Biochemist: A tryptophan sits among lysines and arginines at this site on MepB, a bacterial protein. We have a 74-residue minibinder to go with it.

Target: MTDLPQELITAIEQVYKPAGMTLTQEAQREPESAEYEACRLGLDDHEVVFRVAKTTPTKIGQFVTLWKRPTSVSEIAPFDTGDGIAFVVVSVADDTHRGQFVFDQKILAAKGVMSIDGVGGKRAIRVYPPWVRPVAKQAIRTQQWQLKYFLALEQNGSADADQVRRLFGK

Starting binder: QQQEEDDEDEEDEILQKVLTAKNAEEFFALAAKYFGKNFESLMKELLSMGFDFENMTPDEYVDAFQQALLIAQQ

How should I read the results?

Structural biologist: The structures are models, so every effect on binding is a prediction, not a measurement. Each candidate is compared with the reference, the best design so far. Substitutions are always in the binder, which meets the target through an acidic N-terminal loop and helices 1 and 4.

Biochemist: Take Leu19Trp with Asp59Glu. Leu19, in helix 1, rests against target Thr65 and Arg123. Asp59, in helix 4, hydrogen-bonds to target Ser33, Thr65 and Trp67. What happens?

Structural biologist: Predicted affinity decreases sharply, and the complex cannot be modeled reliably. Both side chains grow and may overcrowd a close fit, but either could be responsible.

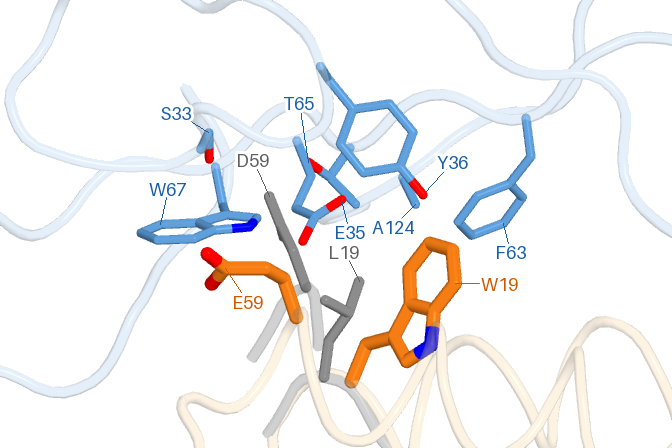
Asp59Glu and Leu19Trp, overlaid on the earlier pose near target Ser33, Thr65 and Trp67, with old side chains gray, new ones orange and target residues blue. Each close-up shows one of several predicted models, with close polar atoms joined by dashes; the description keeps to bonds found in a majority of the models.

Biochemist: What about Glu8Gln with Gln16Asp? Loop residue Glu8 touches target Lys59 and bonds to it through its own backbone. Gln16, in helix 1, hydrogen-bonds to the backbone of target Arg123 and Ala124.

Structural biologist: Predicted affinity decreases. Gln8 still touches the lysine, without the hydrogen bond. Asp16 gains a salt bridge to target Arg123 but loses Ala124, perhaps because a carboxylate cannot donate hydrogen bonds as an amide can.

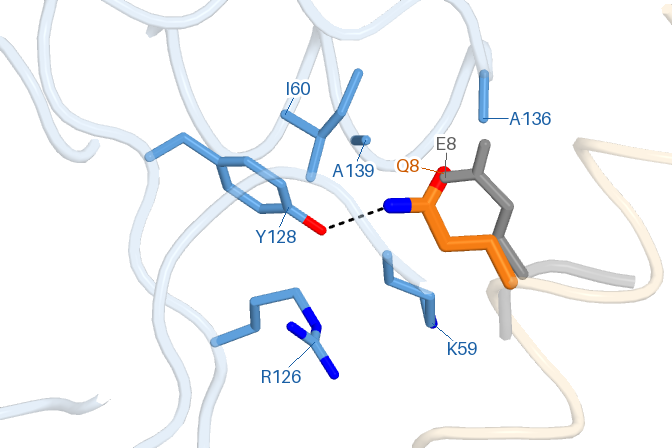
Glu8Gln near target Lys59, Arg126 and Tyr128.

Biochemist: And Gln16Asn alone, a shorter amide facing that same backbone?

Structural biologist: There is a large decrease in predicted affinity. Asn16 keeps both backbone partners, while binder Asp12, Pro58 and Asp59 lose contacts with target Lys59, Ile76 and Ser33, respectively. The shorter reach might shift the binder, but the local contacts don't explain the drop.

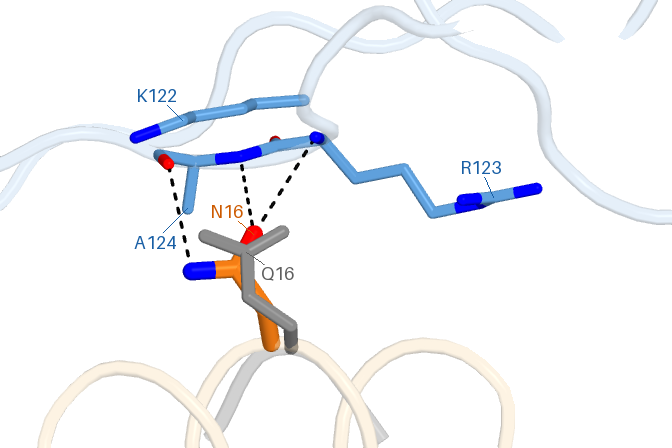
Gln16Asn beside target Lys122, Arg123 and Ala124.

Biochemist: In helix 4, Gln66 lies against target Thr56 and Pro57, and Gln73 against Thr58. How do Gln66Ser and Gln73Arg fare together?

Structural biologist: Predicted affinity decreases steeply, with no dependable pose to inspect. Serine could leave a gap, and arginine adds positive charge near an already basic site. Their effects can't be separated.

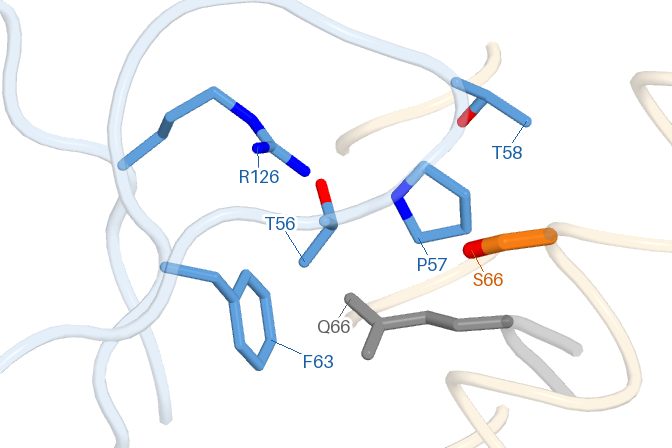
Gln66Ser near target Thr56, Pro57 and Thr58.

Biochemist: Consider Asp9Asn with Leu69Ile. Loop residue Asp9 grazes target Lys59 and Gln138, while Leu69, in helix 4, just brushes target Thr58.

Structural biologist: Predicted affinity is essentially unchanged. Asn9 hydrogen-bonds to Gln138 and Ile69 settles against Thr58, but binder Gln66 leaves target Thr56, among other shifts. Gains and losses may cancel.

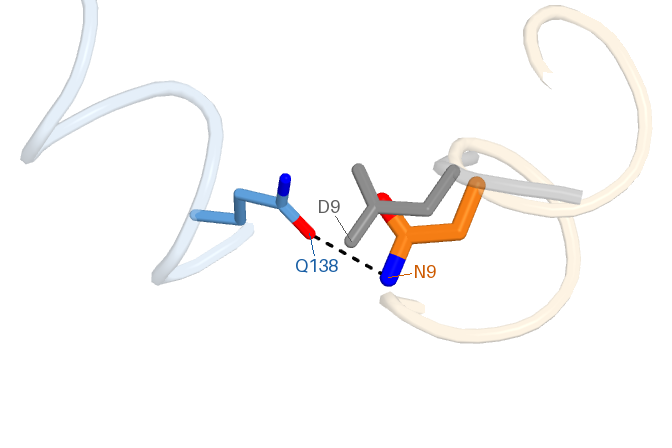
Asp9Asn beside target Gln138.

Biochemist: What of Gln2Tyr with Val62Tyr? Loop residue Gln2 has no lasting partner, and Val62, in helix 4, sits against target Phe63.

Structural biologist: This candidate's predicted affinity decreases greatly, and its placement is uncertain. I suspect tyrosine is too bulky for the valine's space, though that substitution isn't isolated.

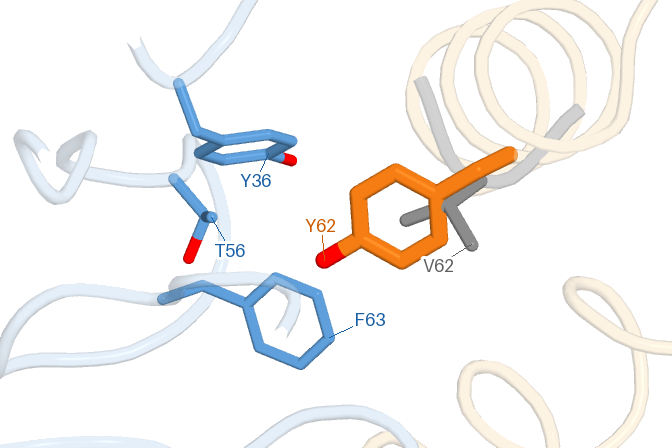
Val62Tyr near target Tyr36, Thr56 and Phe63.

Biochemist: Glu60, in helix 4, lies close to target Glu35. What does Glu60Leu do?

Structural biologist: Predicted affinity increases. Leu60 rests against Glu35, probably replacing repulsion between like charges with contact along the glutamate's carbon chain. Binder Asp12 stops packing against target Lys59, evidently a tolerable loss. This becomes the reference.

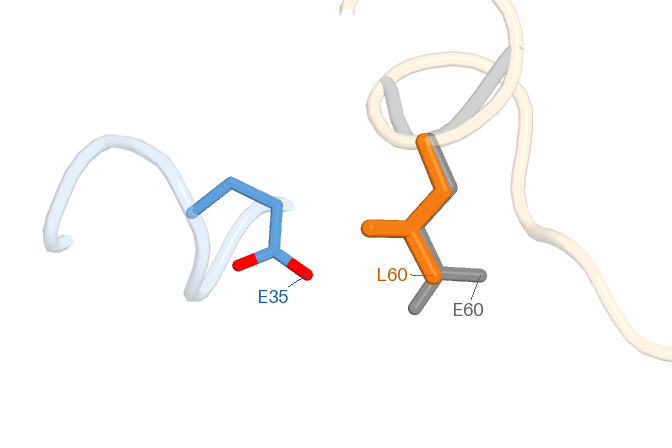
Glu60Leu beside target Glu35.

Biochemist: On that background, how about Glu11Leu with Leu15Ile, both in helix 1? Glu11 hydrogen-bonds to target Thr58 and touches Lys59, while Leu15 meets target Phe63.

Structural biologist: The pair decreases predicted affinity. Both keep their packing partners, but Leu11 cannot make the hydrogen bond, and binder Asp12 loses its salt bridge to target Arg126. Those losses may outweigh a new bond between binder Asp63 and target Tyr36. Isoleucine is also less suited to helices.

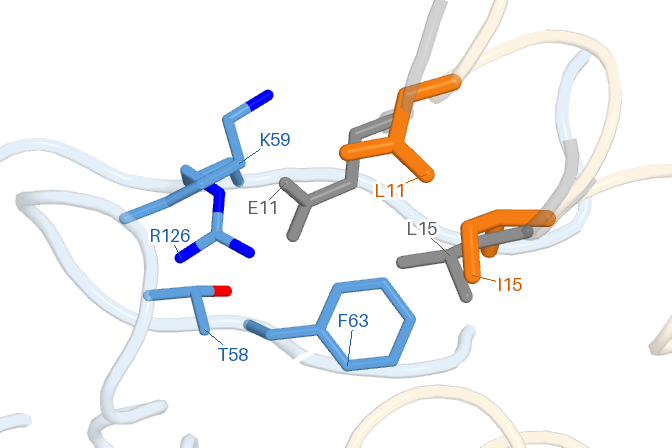
Glu11Leu and Leu15Ile near target Thr58, Lys59, Phe63 and Arg126.

Biochemist: Now Glu8Met with Gln16Asn. Glu8 still contacts target Lys59, and Gln16 the backbone of target Arg123 and Ala124. What follows?

Structural biologist: Here predicted affinity increases, and both substitutions enter the reference. Met8 moves to target Lys122, whose long carbon chain suits a nonpolar partner. Asn16 keeps the backbone bonds and nestles against Ala124, and binder Leu19 reaches target Trp67. Since Gln16Asn alone fared badly, its effect apparently depends on context, perhaps on Met8, Leu60 or both.

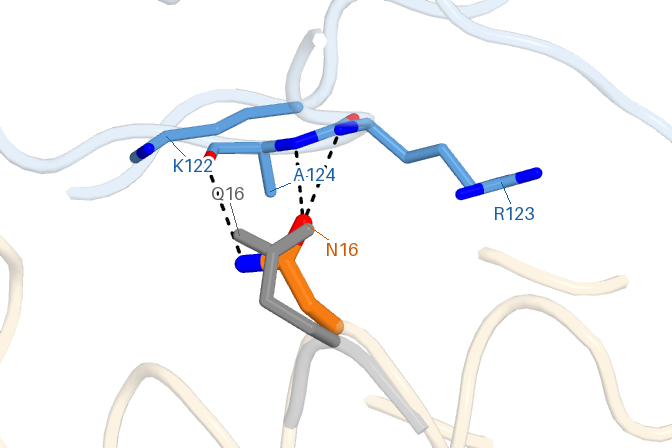
Gln16Asn near target Lys122, Arg123 and Ala124.

Biochemist: Loop residue Asp7 forms a salt bridge with target Lys122 in this reference. Does Asp7Glu matter?

Structural biologist: Predicted affinity holds about level. Glu7 pairs with target Arg141 instead, plausibly an even trade for a flexible loop. Asp7 stays.

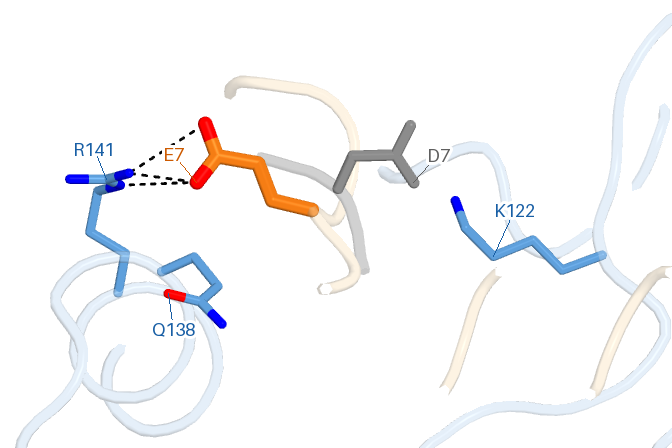
Asp7Glu near target Lys122, Gln138 and Arg141.

Biochemist: And Asp12Gln with Asn16Glu? Asp12, in helix 1, makes salt bridges to target Lys59 and Arg126, while Asn16 holds the backbone of target Arg123 and Ala124.

Structural biologist: Predicted affinity decreases a great deal. Gln12 touches target Phe63 and bonds to the Ala124 backbone, but forfeits the salt bridges. Glu16 keeps the backbone bonds and pairs with Arg123, and binder Glu11 picks up target Arg126. Meanwhile, binder Met8 and Leu19 lose target Lys122 and Trp67, respectively. The new charge pairs seem poor compensation, though neither substitution can be singled out.

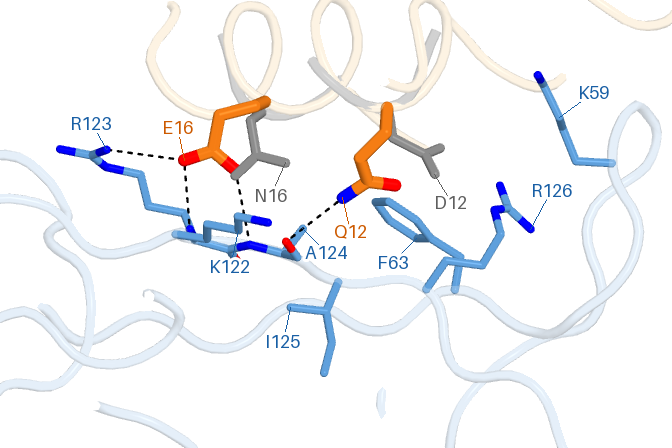
Asn16Glu and Asp12Gln near target Lys59, Phe63, Arg123, Ala124 and Arg126.

Biochemist: What about Glu5Gln? In the reference, this loop residue has no persistent contact.

Structural biologist: Predicted affinity hardly moves. Gln5 finds no steady partner either, so this charge appears dispensable. Binder Leu19 adds contact with target Ala124 without evident benefit.

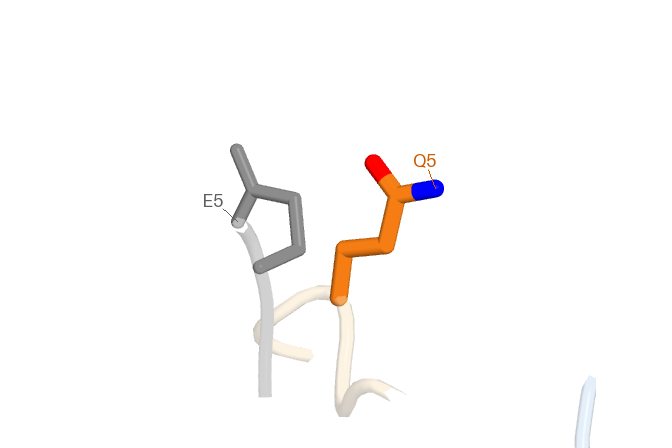
Glu5Gln, with the old binder overlaid on the new pose and no target residue near enough to draw.

Biochemist: Take Met8Ile with Leu70Phe. Met8 leans on target Lys122, and Leu70, in helix 4, on target Pro57.

Structural biologist: The result is about the same predicted affinity. Phe70 spans Pro57 and Thr58, and binder Asp9 bonds to target Gln138. However, Ile8 loses steady contact, and binder Asp63 loses its salt bridge to target Lys54. These may offset each other.

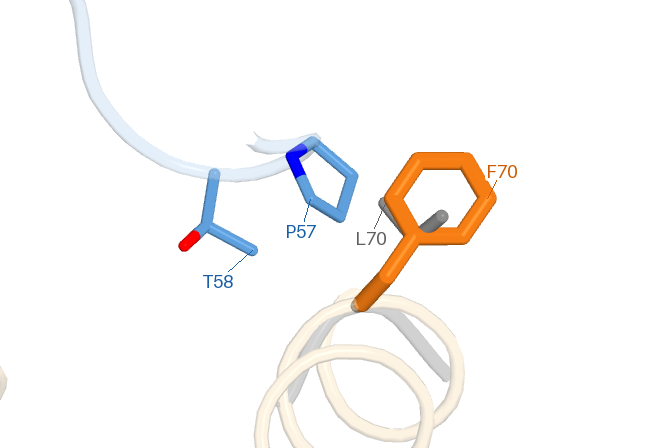
Leu70Phe beside target Pro57 and Thr58.

Biochemist: How do Leu15Met and Leu69Ile do? Leu15 sits against target Phe63, and Leu69 only skims target Thr58.

Structural biologist: Together they increase predicted affinity, giving a new reference. Both keep much the same contacts. Binder Asp12 trades its salt bridge with target Lys59 for contact with Phe63, while binder Asp9 settles against that lysine. Flexible methionine may fit the aromatic ring better. Leu69Ile made no clear difference alongside Asp9Asn, which points toward Met15 without proving it.

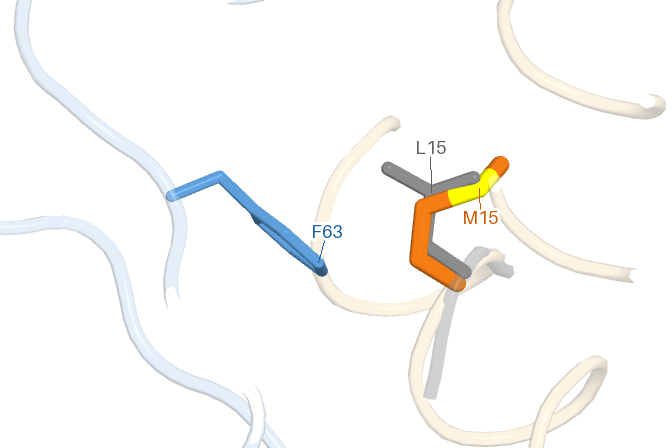
Leu15Met beside target Phe63.

Biochemist: And Gln3Ala with Gln67Leu? Loop residue Gln3 has no regular partner, and Gln67, in helix 4, lightly touches target Pro57.

Structural biologist: Predicted affinity stays roughly where it was. Neither new residue holds a contact, and binder Gln66 and Gln73 slip off target Pro57 and Thr58. This edge seems to allow some play. The reference stands.

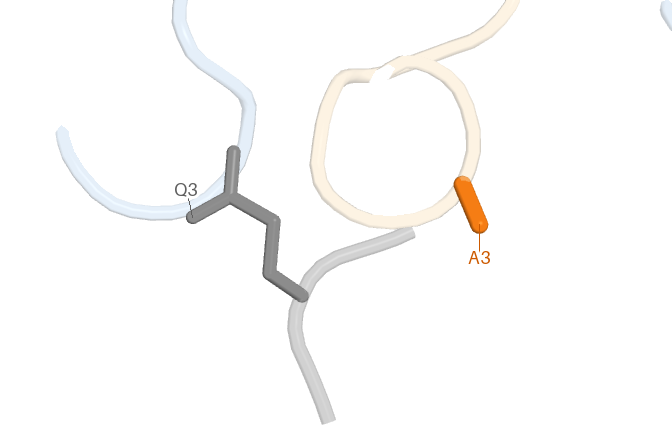
Gln3Ala, with the old binder overlaid on the new pose and no target residue within drawing range.

Biochemist: Which design is best overall?

Structural biologist: The one carrying Glu8Met, Leu15Met, Gln16Asn, Glu60Leu and Leu69Ile. Its predicted affinity is far above that of the start, and its interface is modeled with confidence.

Final binder: QQQEEDDMDEEDEIMNKVLTAKNAEEFFALAAKYFGKNFESLMKELLSMGFDFENMTPDLYVDAFQQAILIAQQ

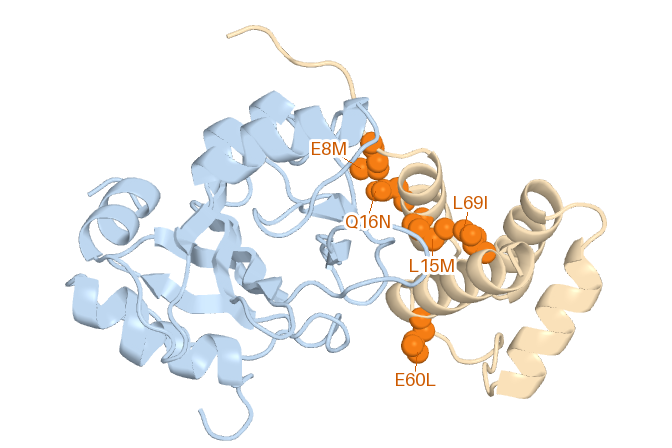
The whole final complex, with the target pale blue, the binder pale orange and side chains that differ from the start as orange spheres.

Biochemist: So what does this target want from a binder?

Structural biologist: The predictions favor moderately sized nonpolar side chains at the center: binder Met15 and Val62 against target Phe63, and binder Leu19 and Pro58 against target Trp67. Around them, they favor keeping binder Asp59 bonded to target Ser33, Thr65 and Trp67, Glu11 bonded to target Thr58, and Asp12 paired with target Arg126. Binder position 16 suits an amide facing the target backbone, with the better length depending on context. Leu60 is preferred to an acid beside target Glu35, while Met8 against target Lys122 is less clearly needed.

The predictions caution against extra bulk at binder positions 19, 59 and 62, an acid at 16, removing the charges at 11 and 12, and combining Ser66 with Arg73. All those warnings come from paired substitutions, so individual blame remains uncertain. Even on this basic surface, an added salt bridge does not ensure higher predicted affinity.